# Editing an antibody against a bacterial anti-sigma factor antagonist

The target was a bacterial anti-sigma factor antagonist.

Target sequence: MSKFKIIQISQQNDVAILTLQERRIYMNKSEQLREELTHFLHRGDKKIVVDLSKVNVMNSAGLGALIALQNEVDKRKGQLIIAGLQPLMQEIFDRMRLEQLFKIEKDVPAALRALQA

Starting antibody Fv, numbered sequentially along each chain: VH: QVQLVQSGAEVKKPGASVKVSCKASGYDFTGYRMHWVRQAPGQGLEWMGETSTYSGIATYNEKFKGKATMTRDTSTSTAYMELSSLRSEDTAVYYCTILISGAPRKAYWGQGTLVTVSS VL: DIVMTQTPLSLSVTPGQPASISCRSSQSLLNIFGFNMLEWYLQKPGQSPKLLIYKASNRASGVPDRFSGSGSGTGFTLKISRVEAEDVGVYYCFQQLQLPATFGGGTKLEIK

The predicted pose of the binder on its target:
């Protein structure tokens, strides 16, 4: 089984927390992110927080990987929340109107509260 | 609880201006665009424009450029829409609204603010 | 601008019978990720609009399964399998793929 290098998975109750460890997600990192998320999906989690608090910037391929994750979570009737956008990532999400596709919270504690409601 | 609470109804004379407020609570205010929608009496819904609550940049339906000014205050989590040079055809209910993504997705609308322009 | 055309303008339905509402857009609503960015709203008398359907076919939170959406590209349909009295109001399709965002003209549903 592939080792997770970009994402760190932790758990709180029934919520999986995916913390992306790379400051910049582009090129080979984007491809690796998609691969790791595909492996993660085999776990069957239905409540997921993607913690982007360590990510400074991401290219369109990296964003595409997150969108693919959202789509698969939708299919299993699950919930996905993006948490911890840094200023440049907030700007990217704003310009690309990604709030139309993702539920966004300020940080992981806020995301966990939103999932417990 | 996600909630959008708008300022109360206004009665104005032609030529005046009005500023409608929309106080947001229960979510990350800067994470979602604030949209403004109007509904003239007996008419359908019409999108007026939006404000990025992150950047403060507004994008307007061309019909309302020069009529509407959309702003926000992140310190109070409040969006504003100002209508200038009011005319009787500006009489309408004005809504603020956001769309919070997820599965399932949910939209939140303010209760509406009736602006009446009469001589 | 993307023009959203709804038919019919109004519809009178016996309780328990199905209803169908069409929305046609002047341009494709398919985004670069392959999602049809079409929404359906219901505005009940005296209320703010409420989201029924997003991405053409997904039910929003709290929406009964008698509501379904279908379609792709420029043609979309909202179906109610068995109309109930609480379904009375005006239905709007909506897009914000391209600015200005635009609503359809509305379809009024009444009980016969």
């Amino acid at each position: 089984m592939s080792k997770f290098k970009i994402i760190q998975i932790s758990q709180q109750n029934d919520v999986a927390i995916l913390t992306l460890q790379e400051r910049r997600i582009y090129m080979n990192k984007s491809e690796q992110l998609r691969e790791e998320l595909t492996h993660f999906l085999h776990r069957g989690d239905k409540k997921i927080v993607v913690d982007l608090s360590k990510v400074n910037v991401m290219n369109s391929a990296g964003l595409g990987a997150l969108i693919a994750l959202q789509n698969e979570v939708d299919k299993r009737k699950g919930q996905l929340i993006i948490a911890g956008l840094q200023p440049l990532m907030q700007e990217i999400f704003d310009r690309m109107r990604l709030e139309q596709l993702f539920k966004i919270e300020k940080d992981v504690p806020a995301a966990l509260r939103a999932l417990q409601a | 609880q996600v909630q959008l609470v708008q300022s109360g109804a206004e009665v104005k004379k032609p030529g005046a201006s009005v500023k409608v407020s929309c106080k947001a609570s229960g979510y990350d205010f800067t994470g979602y665009r604030m949209h403004w929608v109007r509904q003239a009496p007996g008419q359908g819904l019409e999108w007026m424009g939006e404000t990025s609550t992150y950047s403060g940049i507004a994008t307007y339906n061309e019909k309302f450029k020069g009529k509407a000014t959309m702003t926000r205050d992140t310190s109070t989590s409040t969006a504003y829409m100002e209508l200038s040079s009011l005319r009787s055809e500006d009489t309408a209910v004005y809504y603020c609204t956001i769309l919070i993504s997820g599965a399932p997705r949910k939209a939140y609308w303010g209760q509406g603010t009736l602006v009446t322009v009469s001589s | 601008d993307i023009v959203m055309t709804q038919t019919p303008l109004s519809l009178s339905v016996t309780p328990g019978q199905p209803a169908s509402i069409s929305c046609r857009s002047s341009q494709s609503l398919l985004n670069i990720f392959g999602f049809n960015m079409l929404e359906w709203y219901l505005q009940k008398p005296g209320q703010s609009p409420k989201l029924l359907i997003y991405k053409a076919s997904n039910r929003a939170s709290g929406v009964p399964d008698r509501f379904s959406g279908s379609g792709s590209g420029t043609g979309f349909t909202l179906k109610i399998s068995r109309v109930e009295a609480e379904d009375v109001g005006v239905y709007y399709c909506f897009q914000q793929l391209q600015l200005p965002a635009t609503f359809g003209g509305g379809t009024k549903l009444e009980i016969k």

All structures here were modeled, so every effect on binding is a prediction rather than a measurement.

## Heavy Ser101 to Phe

In CDR-H3, heavy Ser101 hydrogen-bonded to the backbone of target Glu99 and Gln100 and lay against Leu101 and Phe102. Replacing it with Phe left predicted binding about level. The ring traded those contacts for target Lys103, while heavy Arg105 gained a hydrogen bond to the target backbone, perhaps compensating. The starting design remained the incumbent.

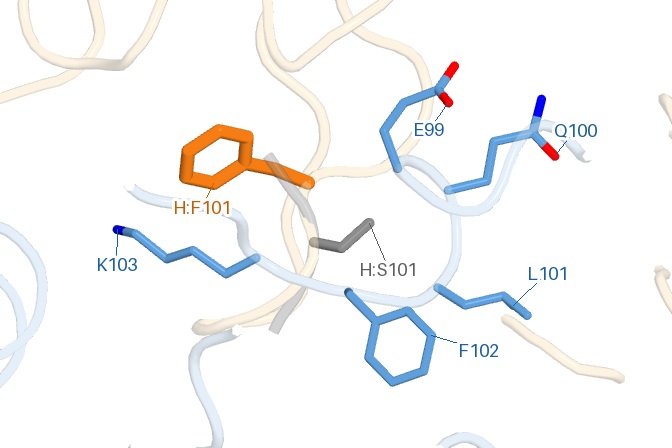
Heavy Ser101 to Phe beside target Glu99 through Lys103, with the old side chain gray, the new one orange and target residues blue. These views use one predicted model apiece and draw its polar contacts as dashes; the text counts only contacts that most of the models share.

## Heavy Asp28 to Pro, Leu99 to Met and Ser101 to Pro

This variant changed the hydrogen-bonding heavy Ser101 along with heavy Asp28 and Leu99, which only grazed target Lys106 and Glu99, respectively. The prediction hardly moved, and the incumbent stayed. Pro28 remained peripheral, Met99 made no lasting contact, and Pro101 rested against target Glu99 through Phe102. Packing may have substituted for the serine's bonds, although the edits cannot be separated.

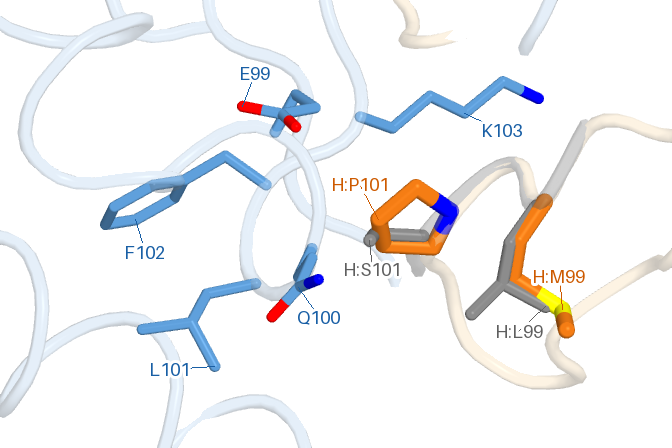
Heavy Ser101 to Pro and Leu99 to Met, with target Glu99 through Lys103.

## Heavy Tyr54 to Ile

Heavy Tyr54, in CDR-H2, lay across the target's helical Gln90, Glu91 and Asp94. With Ile there, the variant came out behind in the prediction. Ile kept Gln90 and Asp94 but lost Glu91, suggesting that a branched side chain covered this surface less well than a broad ring.

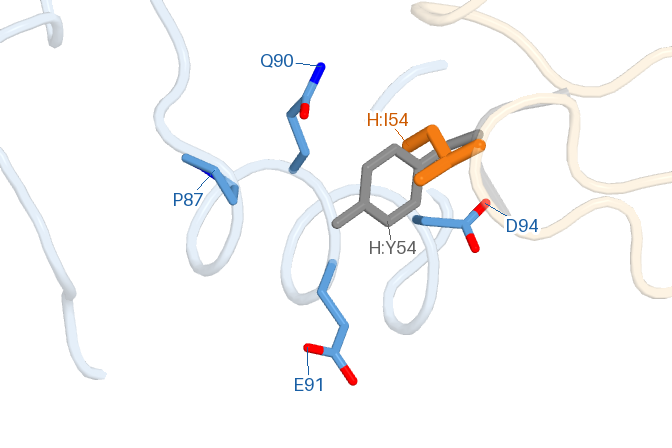
Heavy Tyr54 to Ile, with target Pro87, Gln90, Glu91 and Asp94.

## Heavy Thr53 to Pro

Neighboring heavy Thr53 had no consistent contact with the target. Changing it to Pro was predicted to improve binding greatly, and this variant became the incumbent. Pro53 settled against target Asp94 and Glu99. Farther away, light Phe33 gained target Met96 and Leu98, and light Gln96 formed a backbone hydrogen bond with target Arg97. Proline restricts the backbone, so it may have held CDR-H2 in a shape that seated both chains better.

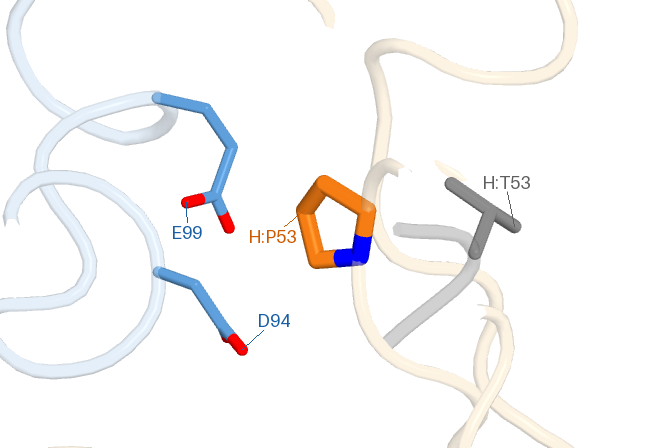
Heavy Thr53 to Pro, with target Asp94 and Glu99.

## Light Phe33 to Ala

Light Phe33, in CDR-L1, now occupied a nonpolar patch formed by target Leu63, Gly64, Ile67, Met96, Leu98 and Leu101. Trimming it to Ala put the variant far behind the incumbent in the prediction. Only the Ile67 contact survived, and light Gln96 lost its backbone bond to target Arg97. A methyl group probably left too much of the patch uncovered.

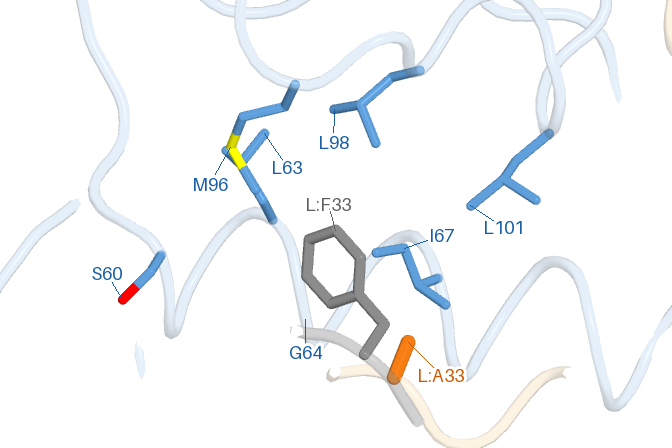
Light Phe33 to Ala, with target Leu63, Gly64, Ile67, Met96, Leu98 and Leu101.

## Light Phe35 to Trp

On the same loop, light Phe35 touched target Ile67 and Leu101. Enlarging it to Trp was predicted to impair binding, so Phe stayed. The indole kept both partners and added packing and a hydrogen bond with target Asn71. These contacts do not explain the setback.

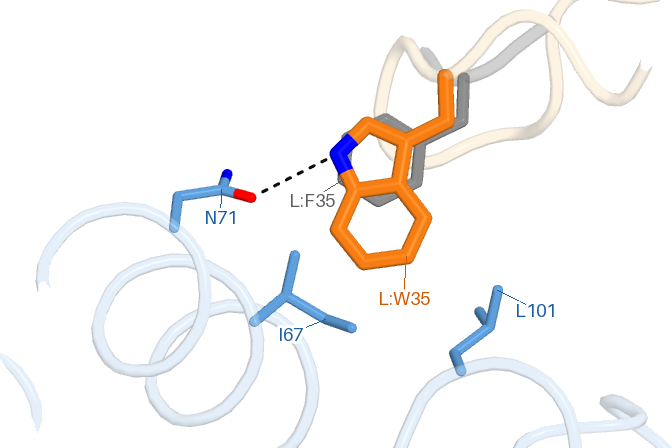
Light Phe35 to Trp, with target Ile67, Asn71 and Leu101.

## Light Phe33 to Tyr

This edit added a hydroxyl to the light-chain ring sitting in the target's nonpolar patch. The variant fell behind in the prediction. Tyr retained target Ile67 and Leu101 but lost Leu63, Gly64, Met96 and Leu98. Burying a hydroxyl without a partner is costly, which may have kept the ring from settling in.

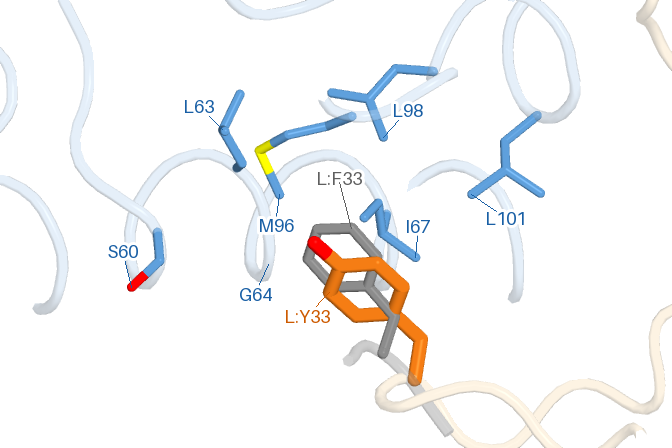
Light Phe33 to Tyr, with target Leu63, Gly64, Ile67, Met96, Leu98 and Leu101.

## Heavy Tyr32 to Phe

Heavy Tyr32, in CDR-H1, hydrogen-bonded to the backbone of target Ile104. The Phe variant came out ahead in the prediction and became the incumbent. Phe32 itself had no stable target contact, but CDR-H3 changed partners. Heavy Ser101 lost its hydrogen bonds, Ile100 reached target Gln100, and Gly102 and Arg105 bonded to the backbone of target Glu99 and Leu101, respectively. The benefit was probably indirect, arising from this rearrangement.

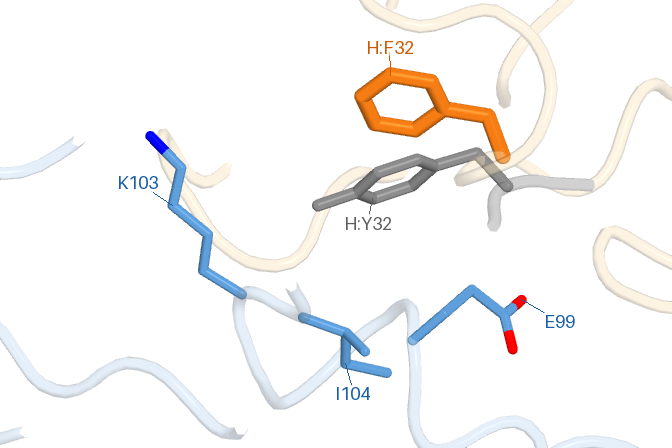
Heavy Tyr32 to Phe, with target Glu99, Lys103 and Ile104.

## Light Phe33 to Met

In the new incumbent, light Phe33 contacted target Leu63, Gly64, Ile67 and Met96. Substituting Met was predicted to impair binding, and Phe was retained. Met reached the same residues except Gly64. Being nonpolar was apparently insufficient, and a flat, rigid ring probably fitted better than a flexible chain.

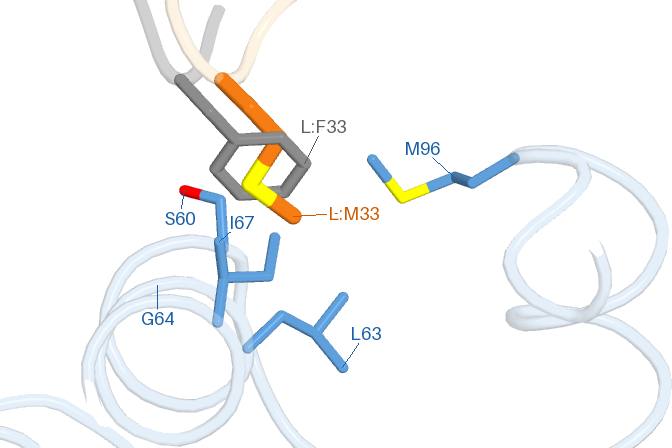
Light Phe33 to Met, with target Ser60, Leu63, Gly64, Ile67 and Met96.

## Heavy Tyr54 to Asp, heavy Ala103 to Val and light Leu99 to Asn

Before these edits, heavy Tyr54 covered target Leu85, Gln90, Phe93 and Asp94, heavy Ala103 touched target Lys103, and light Leu99 brushed target Arg97. Together they were predicted to impair binding severely. Asn99 gained a hydrogen bond to Arg97, but Val103 made only glancing contacts and Asp54 kept just Gln90. Target Asp94 also lost its salt bridge with heavy Arg33 and its hydrogen bond with heavy Ser52. Placing a carboxylate near Asp94 was a plausible cause, though no variant isolated it.

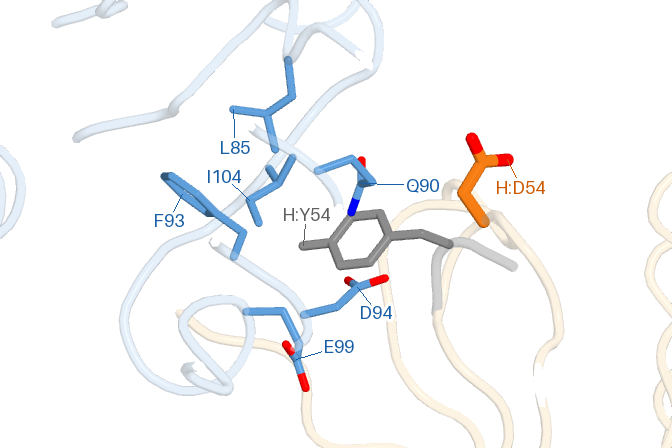
Heavy Tyr54 to Asp, with target Leu85, Gln90, Phe93 and Asp94.

## Light Gln96 to Asp

Light Gln96, in CDR-L3, lay against target Arg97 and hydrogen-bonded to both it and target Gln100. The prediction placed the Asp variant behind the incumbent. Asp kept the Gln100 bond and the backbone bond to Arg97, but lost the other Arg97 contacts. No salt bridge appeared despite the opposite charges, perhaps because Asp was too short.

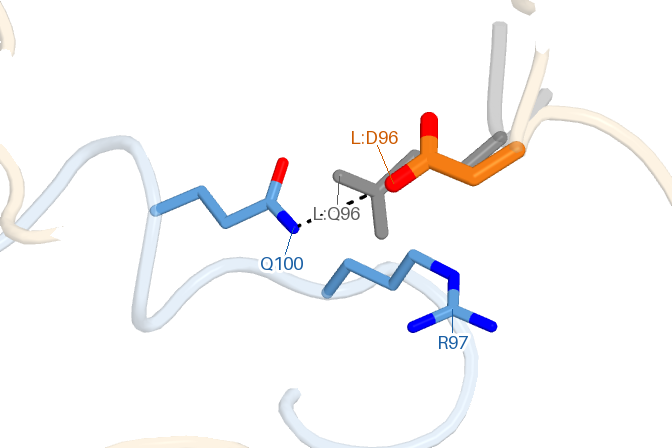
Light Gln96 to Asp, with target Arg97 and Gln100.

## Heavy Gly31 to Asn

Heavy Gly31, in CDR-H1, only skimmed target Glu99. Asn made no clear difference to predicted binding and was not carried forward. It lightly touched target Glu99, Ile104 and Glu105, as would fit a tolerant position at the rim.

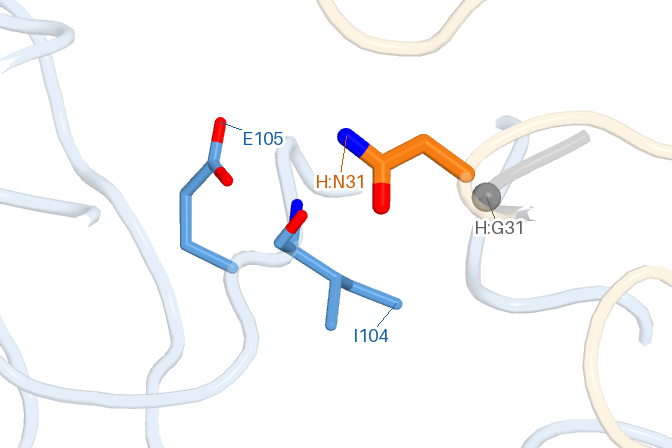
Heavy Gly31 to Asn, with target Ile104 and Glu105.

## Heavy Tyr54 to Asn

Here the heavy-chain ring covering target Leu85, Gln90, Phe93 and Asp94 gave way to a small, neutral amide. The variant came out far behind in the prediction. Asn made only faint contact with Gln90 and Asp94, and heavy Gly102 and Arg105 lost their bonds to the target backbone. Losing the ring's coverage thus appeared costly even without an added charge.

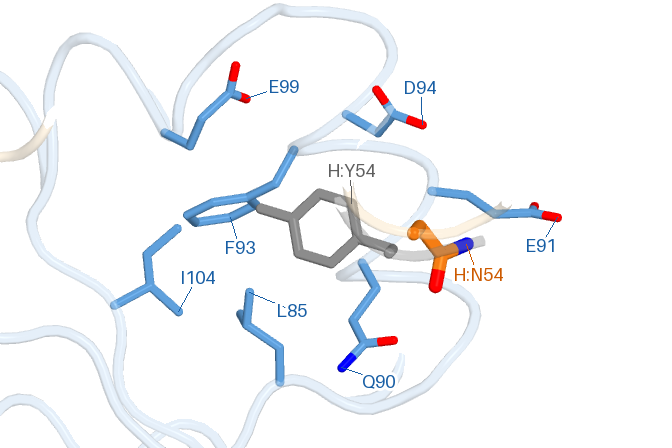
Heavy Tyr54 to Asn, with target Leu85, Gln90, Phe93 and Asp94.

## Heavy Tyr54 to Val

Val offered the same target surface a small nonpolar group in place of heavy Tyr54. It was predicted to impair binding, leaving the incumbent unchanged. Only the contact with target Asp94 remained. Like Ile, Val probably preserved some packing but lacked the ring's reach.

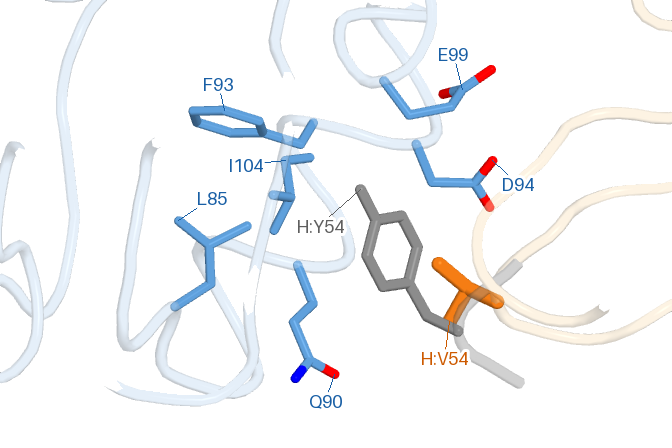
Heavy Tyr54 to Val, with target Leu85, Gln90, Phe93 and Asp94.

## Heavy Gly31 to Glu

This edit put a negative charge at heavy Gly31, which had scarcely reached target Glu99. The variant drew level with the incumbent in the prediction and was set aside. Glu formed a salt bridge with target Lys103 but also approached target Glu105, so attraction and repulsion may have canceled.

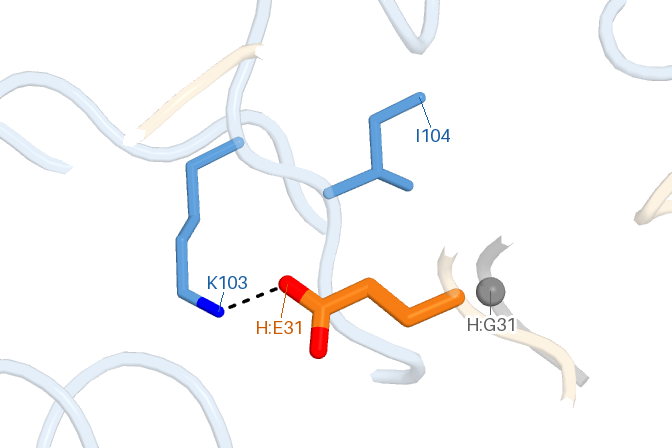
Heavy Gly31 to Glu, with target Lys103 and Ile104.

## Heavy Asp28 to Tyr, Phe32 to Tyr and Arg105 to Phe

Heavy Asp28 and Phe32 had no persistent target contacts, whereas heavy Arg105 formed a salt bridge with target Asp74 and both touched and hydrogen-bonded to target Leu101. The combined edits were predicted to improve binding, making this variant the incumbent.

Tyr28 lay along the target loop from Ile104 to Lys106. The restored Tyr32 touched target Glu99 and bonded to the Ile104 backbone, and heavy Ser101 regained its bonds to the target backbone. Phe105 merely grazed target Gln100. Broader coverage by CDR-H1 may have outweighed the lost salt bridge, but no edit can be credited alone.

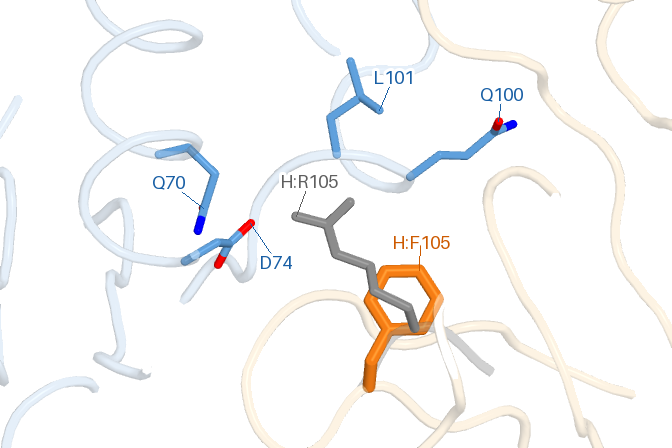
Heavy Arg105 to Phe, with target Gln70, Asp74, Gln100 and Leu101.

## The resulting design

That variant was the best overall, far ahead of the start in the prediction and with a confidently modeled interface. Its net edits, all in the heavy chain, were Asp28 to Tyr, Thr53 to Pro and Arg105 to Phe.

Final sequence: VH: QVQLVQSGAEVKKPGASVKVSCKASGYYFTGYRMHWVRQAPGQGLEWMGETSPYSGIATYNEKFKGKATMTRDTSTSTAYMELSSLRSEDTAVYYCTILISGAPFKAYWGQGTLVTVSS VL: DIVMTQTPLSLSVTPGQPASISCRSSQSLLNIFGFNMLEWYLQKPGQSPKLLIYKASNRASGVPDRFSGSGSGTGFTLKISRVEAEDVGVYYCFQQLQLPATFGGGTKLEIK

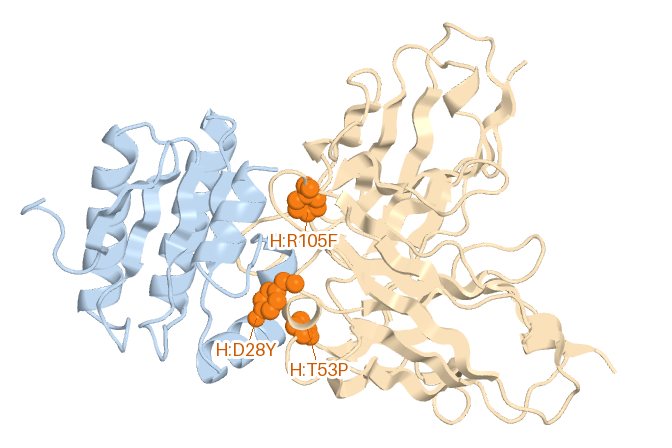
The whole final complex, with the target pale blue, the binder pale orange and side chains differing from the start as orange spheres.

## What the predictions favored

The target's nonpolar patch around Ile67, Met96, Leu98 and Leu101 favored Phe at light 33 and 35. Along the helix bearing target Gln90 and Asp94, the predictions favored Pro at heavy 53 and Tyr at heavy 54. Target Arg97 and Gln100 suited the long, neutral amide of light Gln96. Salt bridges from heavy Arg33 to target Asp94 and Glu99, and from heavy Glu50 to target Arg97, appeared in both the starting and final designs, although neither binder residue was edited.

Heavy 31 and 101 tolerated varied side chains, and the preference at heavy 32 may have depended on accompanying edits. Tyr28, Tyr32 and Phe105 in the heavy chain were favored only as a set. The predictions argued against smaller, more flexible or more polar residues at light 33, a bulkier ring at light 35, Asp at light 96, and giving up the aromatic ring at heavy 54.